# Substitution by substitution: a minibinder for bacterioferritin

The target is bacterioferritin from Gammaproteobacteria.

Target sequence: MKGDATVIKHLQEALKLELTAINQYFLHARIYEDMGFFELGKHEYNESIEEMQHADRFIQRILFLDALPNLQDLGRLRIGENPKEMLECDLAAEYEGHAHYKAAVKVCEEAGDYGTRDLFVEILSDEEEHIDYIETQLGLMESMGEHNYLQSQTGADINQIPETGNPEK

Starting binder: GSSLLDELYDWQADFLENIMPGLSEEEAREILEDQRAEIEEIEENGDFDDDDDDFDSAEIAAAMRAMRSFWSRLGAKLRR

Predicted starting complex, target first:
Amino acid sequence: MKGDATVIKHLQEALKLELTAINQYFLHARIYEDMGFFELGKHEYNESIEEMQHADRFIQRILFLDALPNLQDLGRLRIGENPKEMLECDLAAEYEGHAHYKAAVKVCEEAGDYGTRDLFVEILSDEEEHIDYIETQLGLMESMGEHNYLQSQTGADINQIPETGNPEK
Amino acid sequence: GSSLLDELYDWQADFLENIMPGLSEEEAREILEDQRAEIEEIEENGDFDDDDDDFDSAEIAAAMRAMRSFWSRLGAKLRR
């Protein structure tokens, strides 16, 4: 089906944001684990898998609209040096995605592309859940102190990344 | 355990097998074969012998290069 050019442009930018997030969260997951913060690492790895699922949906939609997905345009990775900075970098990436997806919903409505509009609304909701998680972690870190928070993230079982990368049981 | 680049490769294989529609099995295998070869070249030429447990900046930089190569290869297959 031939898609609206402006809608496709917003889908391509969304895909770039998702690909950037996939790689950033994968690297942060490995860094958390190297530091021994296995609960943060497990959650971050699962977030990377969820962003892969978002990218796949954008790729499928772009192909359905008779366009070629741009997989060679990767944004700047924001890699933190410590857990607080990594959470802050992730939050910045989530706010950027959230702002883009809100704008894209409006573009889709103006173009009458309700299939793509609904896709952006669904992913916008997932981004809001990620924002809530990150804001909660930063809030806990502030209220309990960074050392107490980080101790809570070491976990009891040291075999830490899920074997399959499945985000849920 | 596994090196960062080995875990990256496993992650990329999972992505192609479980999430990426529109590629044939042969196309996915070609990407992964080329990606593995590049990772082996990086490991042969890189100096990742670090005496502490933290990731060094060279290993992270190598992973970022391998990620960009992966997306470029995938993009080339989808454009044909």
């Amino acid at each position: 089906m031939k898609g609206d050019a402006t809608v496709i442009k917003h889908l391509q930018e969304a895909l770039k944001l998702e690909l950037t997030a996939i790689n950033q969260y994968f690297l942060h997951a490995r860094i958390y684990e190297d530091m021994g913060f296995f609960e943060l690492g497990k959650h971050e790895y699962n977030e990377s898998i969820e962003e892969m699922q978002h990218a796949d949906r954008f790729i499928q939609r772009i192909l359905f609209l008779d366009a070629l997905p741009n997989l060679q345009d990767l944004g700047r990775l924001r890699i933190g040096e410590n857990p607080k900075e990594m959470l802050e970098c992730d939050l910045a990436a989530e706010y950027e995605g959230h702002a883009h997806y809100k704008a894209a919903v409006k573009v889709c409505e103006e173009a009458g592309d309700y299939g793509t509009r609904d896709l952006f609304v669904e992913i916008l909701s997932d981004e809001e859940e990620h924002i809530d998680y990150i804001e909660t972690q930063l809030g806990l870190m502030e209220s309990m102190g960074e050392h107490n928070y980080l101790q809570s993230q070491t976990g009891a079982d040291i075999n830490q990344i899920p074997e399959t990368g499945n985000p849920e049981k | 355990g596994s090196s960062l680049l080995d875990e990256l490769y496993d992650w990329q294989a999972d992505f192609l097998e479980n999430i990426m529609p529109g590629l044939s099995e042969e196309e996915a295998r070609e990407i992964l074969e080329d990606q593995r070869a590049e990772i082996e070249e990086i490991e042969e030429n890189g100096d990742f012998d670090d005496d502490d447990d933290d990731f060094d900046s060279a290993e992270i930089a190598a992973a970022m290069r391998a990620m960009r190569s992966f997306w470029s290869r995938l993009g080339a297959k989808l454009r044909r």

Every structure and outcome below is computed, not measured.

## Round 1

Benchmarked against the starting design, L4→Q/W11→F/R68→S ranks about equally for predicted binding. Neither sequence settles into a credible position on the target, so there are no contacts to compare. The starting design remains the incumbent.

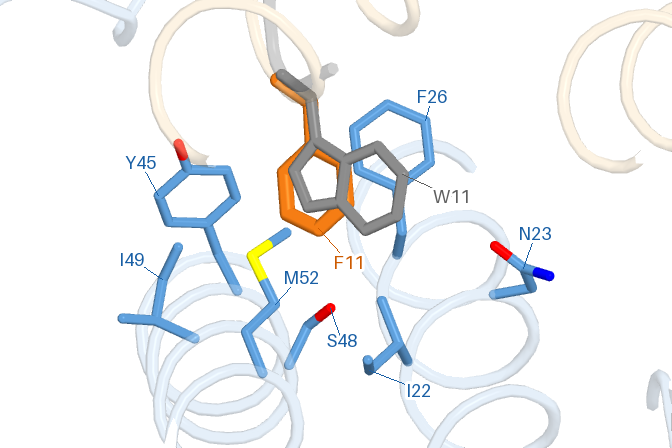
W11→F near target I22, F26 and M52, with the old side chain gray, the new one orange and target residues blue. Each close-up shows one of several predicted models, with close polar atoms joined by dashes; the text counts only contacts that most of the models share.

## Round 2

E7→S/W11→Y/D14→I is expected to strengthen the complex greatly, and becomes the incumbent. A well-defined pose appears. Binder Y11 nestles among target I22, F26, Y45, S48, I49 and M52, hydrogen bonding to S48 and the I22 backbone. Binder S7 hydrogen bonds to target R30, and binder I14 touches target P167. Tyrosine plausibly suits this mostly hydrophobic patch, though any of the three could contribute.

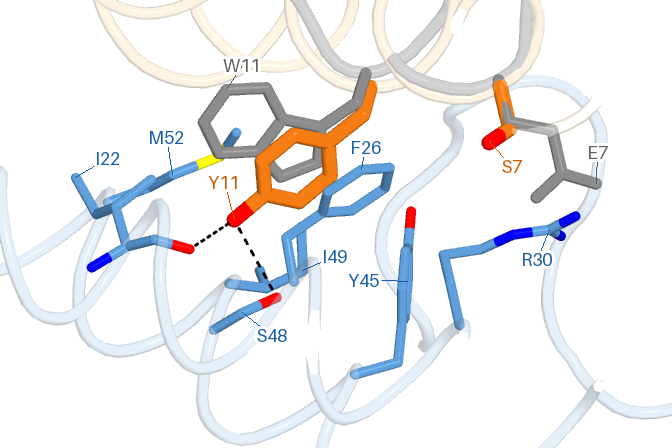
W11→Y and E7→S with target I22, F26, R30 and S48.

## Round 3

Predicted binding for I19→M/G22→L/D54→P is far worse than the incumbent's. Binder position 19 slides from target M52, Q53 and D56 to D56 and I59, while the new leucine reaches target I59 and L63. Proline removes a negative charge beside target D34, but may strain its loop. Binder W71 also loses target I22.

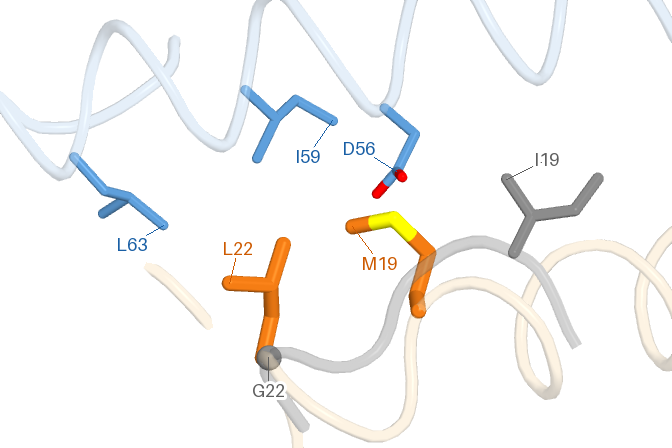
I19→M and G22→L near target D56, I59 and L63, with the old binder overlaid on the new pose.

## Round 4

F55→Y/L74→M/G75→S probably lowers affinity sharply. Binder F55 rests against target R30 and D34, whereas tyrosine finds no lasting contact. Binder M74 keeps the leucine's contact with target L71, and binder S75 reaches target Q72. Elsewhere, binder W71 loses its hydrogen bond to target N23. The detached loop residue is one possible cause.

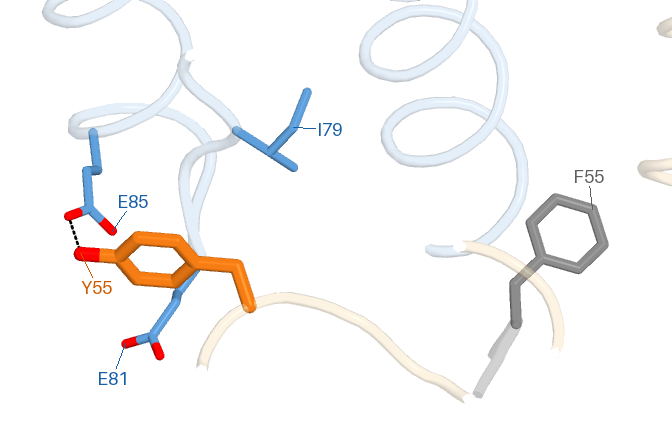
F55→Y with target I79, E81 and E85, the old binder overlaid on the new pose.

## Round 5

Given S7→A/Y11→F/W71→D, the variant is expected to fall short of the incumbent in binding. The first two substitutions keep most of their packing but give up their hydrogen bonds. Binder W71 covers target L19, I22, L71 and L74 and hydrogen bonds to N23; aspartate retains only L71. A small, charged group seems ill suited to that greasy surface.

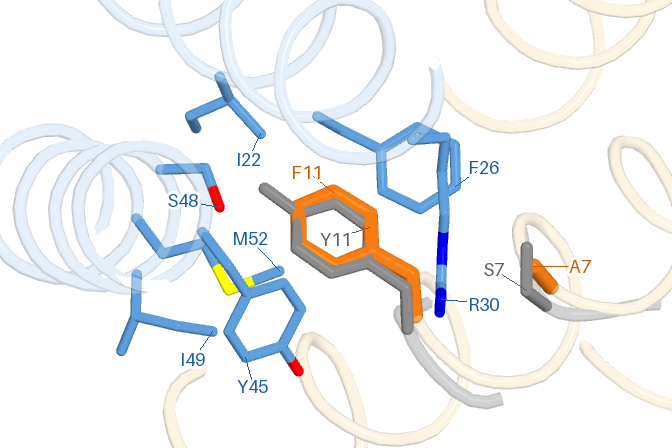
Y11→F and S7→A with target I22, F26, R30 and S48.

## Round 6

Between the incumbent and S3→D/I19→L/F55→W, the better predicted binder is the incumbent, by far. Binder position 3 stays off the target, and leucine at 19 keeps the isoleucine's partners. Tryptophan at 55 holds target R30 but trades D34 for I31, and binder W71 again loses its bond to target N23. A larger ring at 55 may disturb the fit.

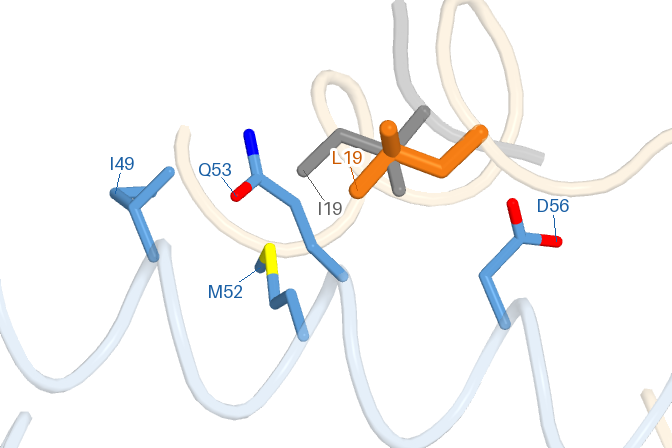
I19→L with target M52, Q53 and D56.

## Round 7

Set against the incumbent, S7→K/L8→A/R68→F ranks far lower for predicted binding, with no reliable pose. Lysine would put a positive charge beside target R30, the serine's partner. Alanine shortens the side chain lying on target F26, and phenylalanine replaces an arginine resting on target L74. Any of these could be responsible.

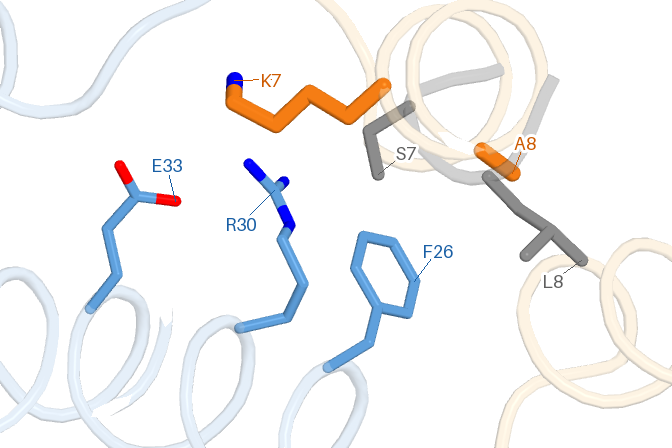
S7→K and L8→A near target F26, R30 and E33, with the variant overlaid on the earlier pose.

## Round 8

G1→S/F55→I/W71→I is expected to strengthen the complex, and takes over as incumbent. Binder I55 keeps the packing on target R30 and D34 and adds a backbone hydrogen bond to D34. Binder I71 gives up target I22 and N23 but fits against L19, L71, D73 and L74. Binder R68 gains a salt bridge to target D73, and binder F15 reaches target L19.

Binder position 1 stays clear of the interface, so the compact isoleucines are the likelier contributors, though neither is tested alone.

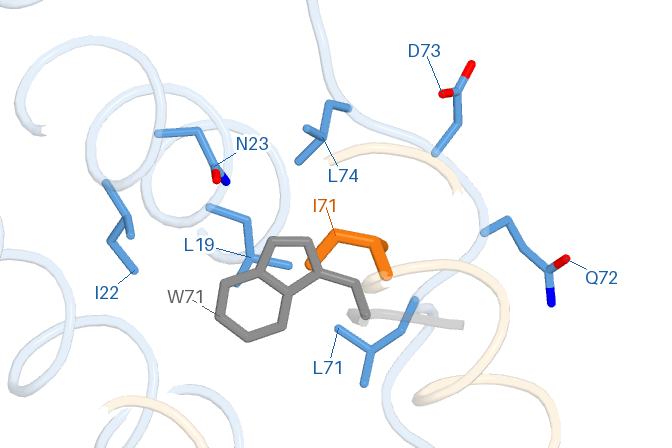
W71→I with target L19, L71, D73 and L74.

## Round 9

Predicted binding for N18→V/G22→L/R36→Q is about equal to that of the incumbent, which stays. Binder V18 improves on a glancing contact by packing against target M52 and D56, and binder L22 again reaches target I59 and L63. Binder position 36 remains out of contact, while binder I19 loses target M52. The added hydrophobic contact brings no evident benefit.

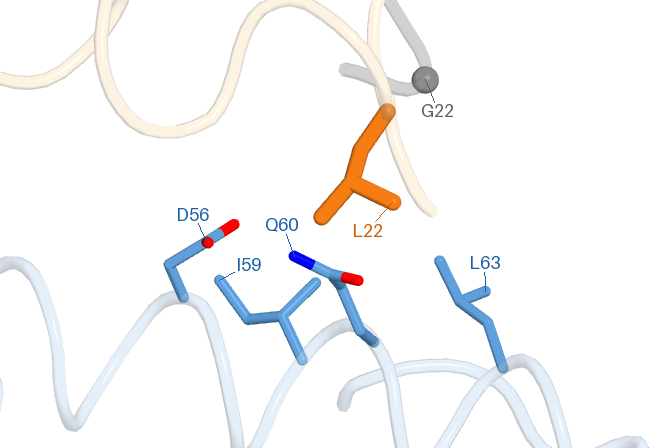
G22→L with target D56, I59 and L63.

## Round 10

Y11→F/L74→R/R79→A probably lowers affinity steeply, and the pose becomes uncertain. The binder loses the hydroxyl at 11 and the arginine that hydrogen bonds to target Q72. It also places a charge where its leucine meets target L71, a plausible mismatch that cannot be separated from the other changes.

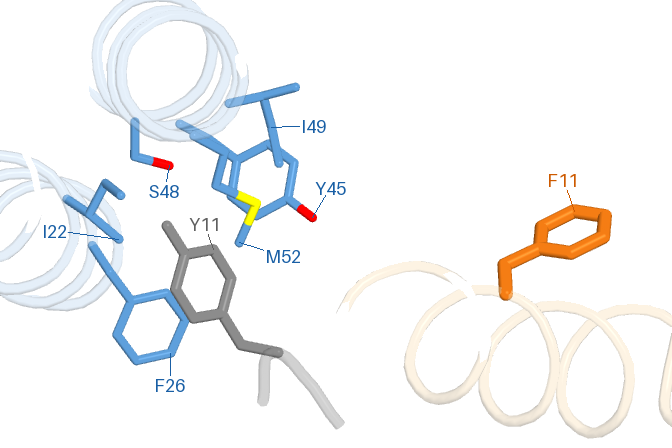
Y11→F near target I22, F26 and S48, with the variant overlaid on the earlier pose.

## Round 11

With S3→A/P21→N/M64→R, the variant is expected to bind far less well than the incumbent, and it has no dependable pose. Binder S3 only grazes target R30 and binder P21 makes no stable contact, but binder M64 leans on target L77. Arginine at that hydrophobic spot is the natural suspect, although losing proline could also reshape a loop.

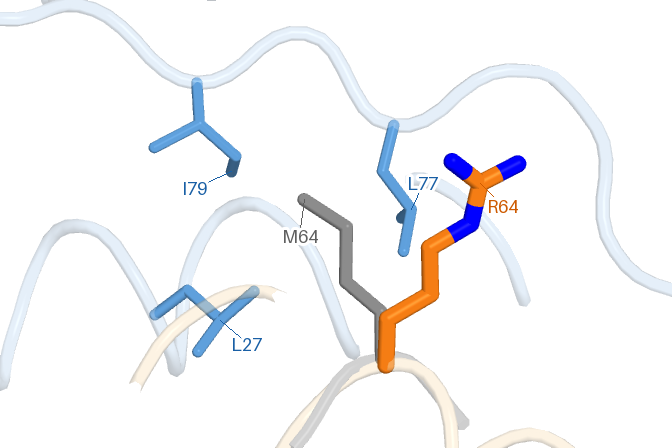
M64→R near target L27, L77 and I79, with the variant overlaid on the earlier pose.

## Round 12

Of the incumbent and L8→M/F15→A/L78→Y, the incumbent is much the better predicted binder. Methionine at 8 preserves the contact with target F26, and tyrosine at 78 extends from target L71 to I59 and L63. However, alanine at 15 keeps target M52 while losing L19, and binder I71 loses target L74. New contacts at the edge apparently cannot offset thinner central packing.

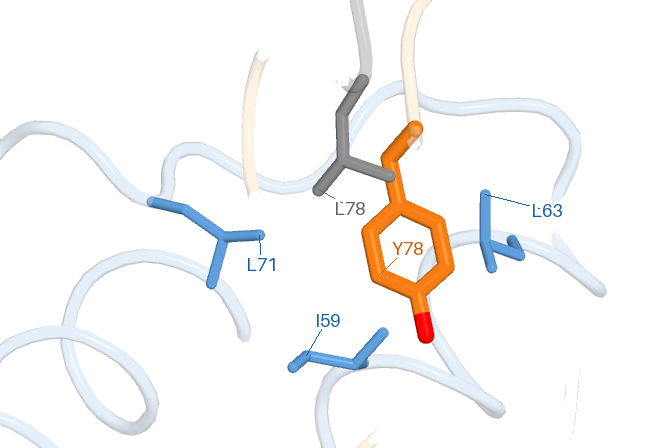
L78→Y with target I59, L63 and L71.

## Round 13

Compared with the incumbent, S7→A/Y11→I/R79→H ranks far lower for predicted binding. Binder I11 still touches target F26, Y45 and M52 and adds I49, but loses I22 and both hydrogen bonds. Alanine trades the bond to target R30 for packing, and histidine leaves target Q72 for L68 and the P69 backbone. Isoleucine may be too short to replace the ring.

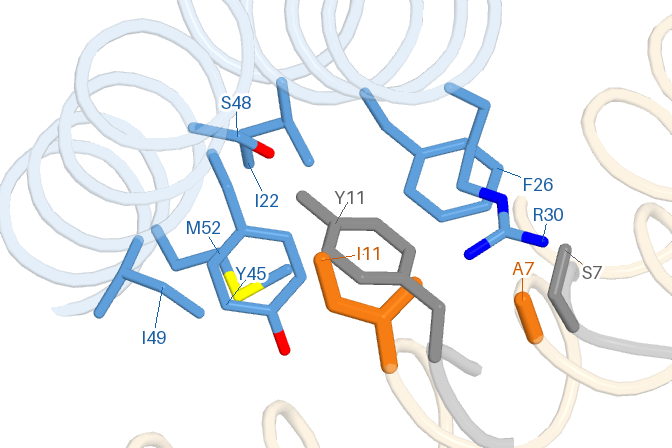
Y11→I and S7→A with target I22, F26, R30 and M52.

## Round 14

L8→R/Y11→R/N18→K is expected to weaken the complex severely, and no convincing pose remains. Binder N18 only brushes target D56, but binder L8 and Y11 both lie against target F26. Two arginines on that largely nonpolar patch would probably be costly to bury.

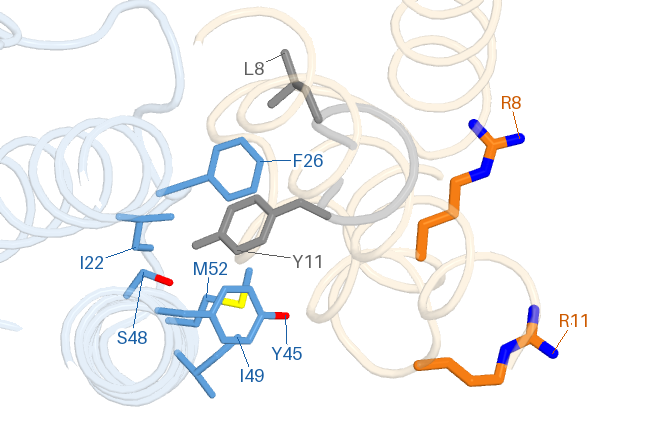
Y11→R and L8→R near target I22, F26 and Y45, with the variant overlaid on the earlier pose.

## Round 15

For I14→P/E43→R/I71→F, modelled binding is far below the incumbent's. Proline loses the contact with target M52 and may distort the binder's first helix, while binder position 43 stays off the interface. Phenylalanine at 71 keeps only target L19, and the salt bridge from binder R68 to target D73 disappears. As with tryptophan, a ring here may hinder that pairing.

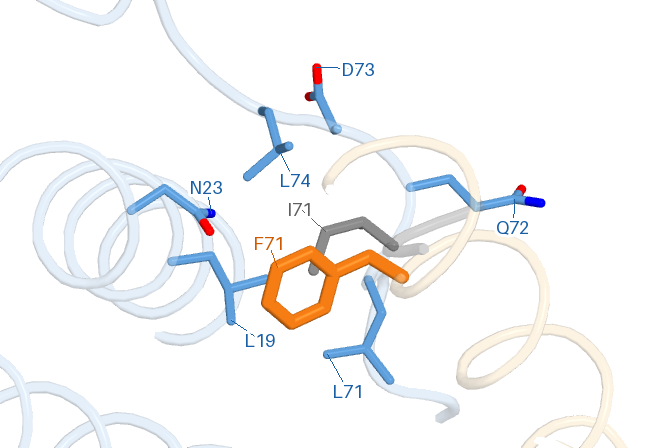
I71→F with target L19, L71, D73 and L74.

## Round 16

D10→E/Y11→F/P21→S probably leaves affinity about unchanged, so the incumbent stays. Binder F11 keeps the tyrosine's packing without its hydrogen bonds, and binder position 10 stays out of contact. Binder S21, unlike proline, hydrogen bonds to target D56 and Q60. Either the hydroxyl at 11 matters little or the new bonds compensate, so its loss alone need not explain rounds 5 and 10.

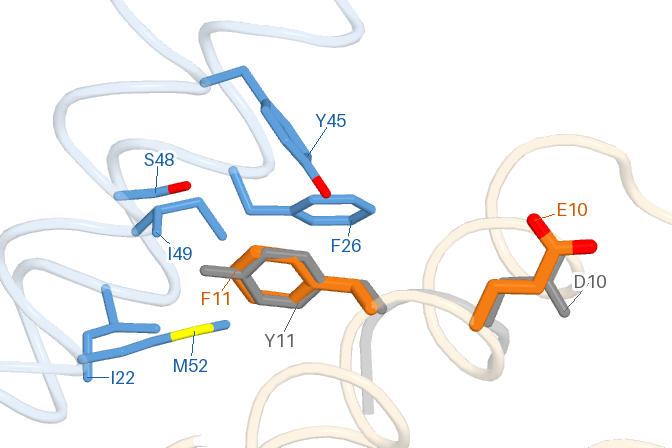
Y11→F and D10→E with target I22, F26, S48 and M52.

## Round 17

Given L8→I/D54→N/M64→N, the variant is expected to fall far short of the incumbent in binding. Binder I8 now only skims target F26, and binder N64 scarcely reaches target L77. Asparagine at 54 removes the like-charge pairing with target D34, but any relief seems outweighed by the two loosened hydrophobic contacts.

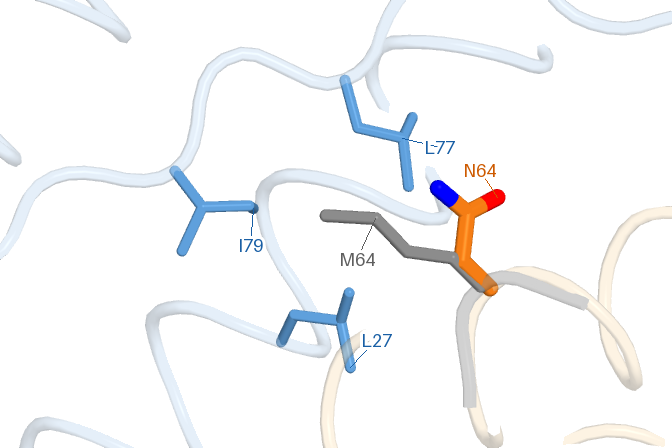
M64→N with target L27, L77 and I79.

## What this target wants

The best design comes from round 8 and carries G1→S/E7→S/W11→Y/D14→I/F55→I/W71→I. It has a confidently modelled interface and far better predicted binding than the start.

Final binder: SSSLLDSLYDYQAIFLENIMPGLSEEEAREILEDQRAEIEEIEENGDFDDDDDDIDSAEIAAAMRAMRSFISRLGAKLRR

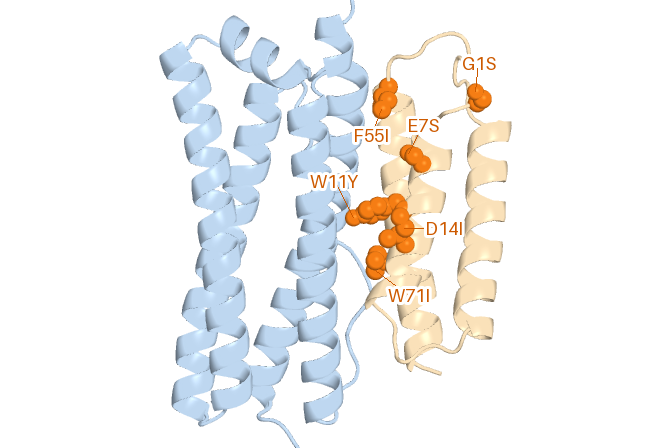
The final complex, with the target pale blue, the binder pale orange and substituted side chains as orange spheres.

On the binder's first helix, the predictions favor tyrosine, or possibly phenylalanine, at 11, set among target I22, F26, Y45 and M52. Around it, binder L8 covers target F26, binder I14, F15 and I19 meet target M52, and a small serine at 7 bonds to target R30. In the loop, isoleucine at 55 sits against target R30 and D34.

On the third helix, they favor a compact isoleucine at 71 against target L19, L71 and L74. Binder M64 and M67 add hydrophobic packing, as do binder L74 and L78 on target L71. Arginines at 68 and 79 pair with target D73 and Q72.

Since substitutions always come in threes, individual preferences remain inferences. Still, the predictions argue against charges at binder positions 8, 11, 64, 71 and 74, smaller side chains at 15 or 64, large rings at 55 or 71, and proline at 14. Extra contacts toward target I59 and L63 never come with a predicted gain, so keeping the central hydrophobic packing appears to matter more than extending it.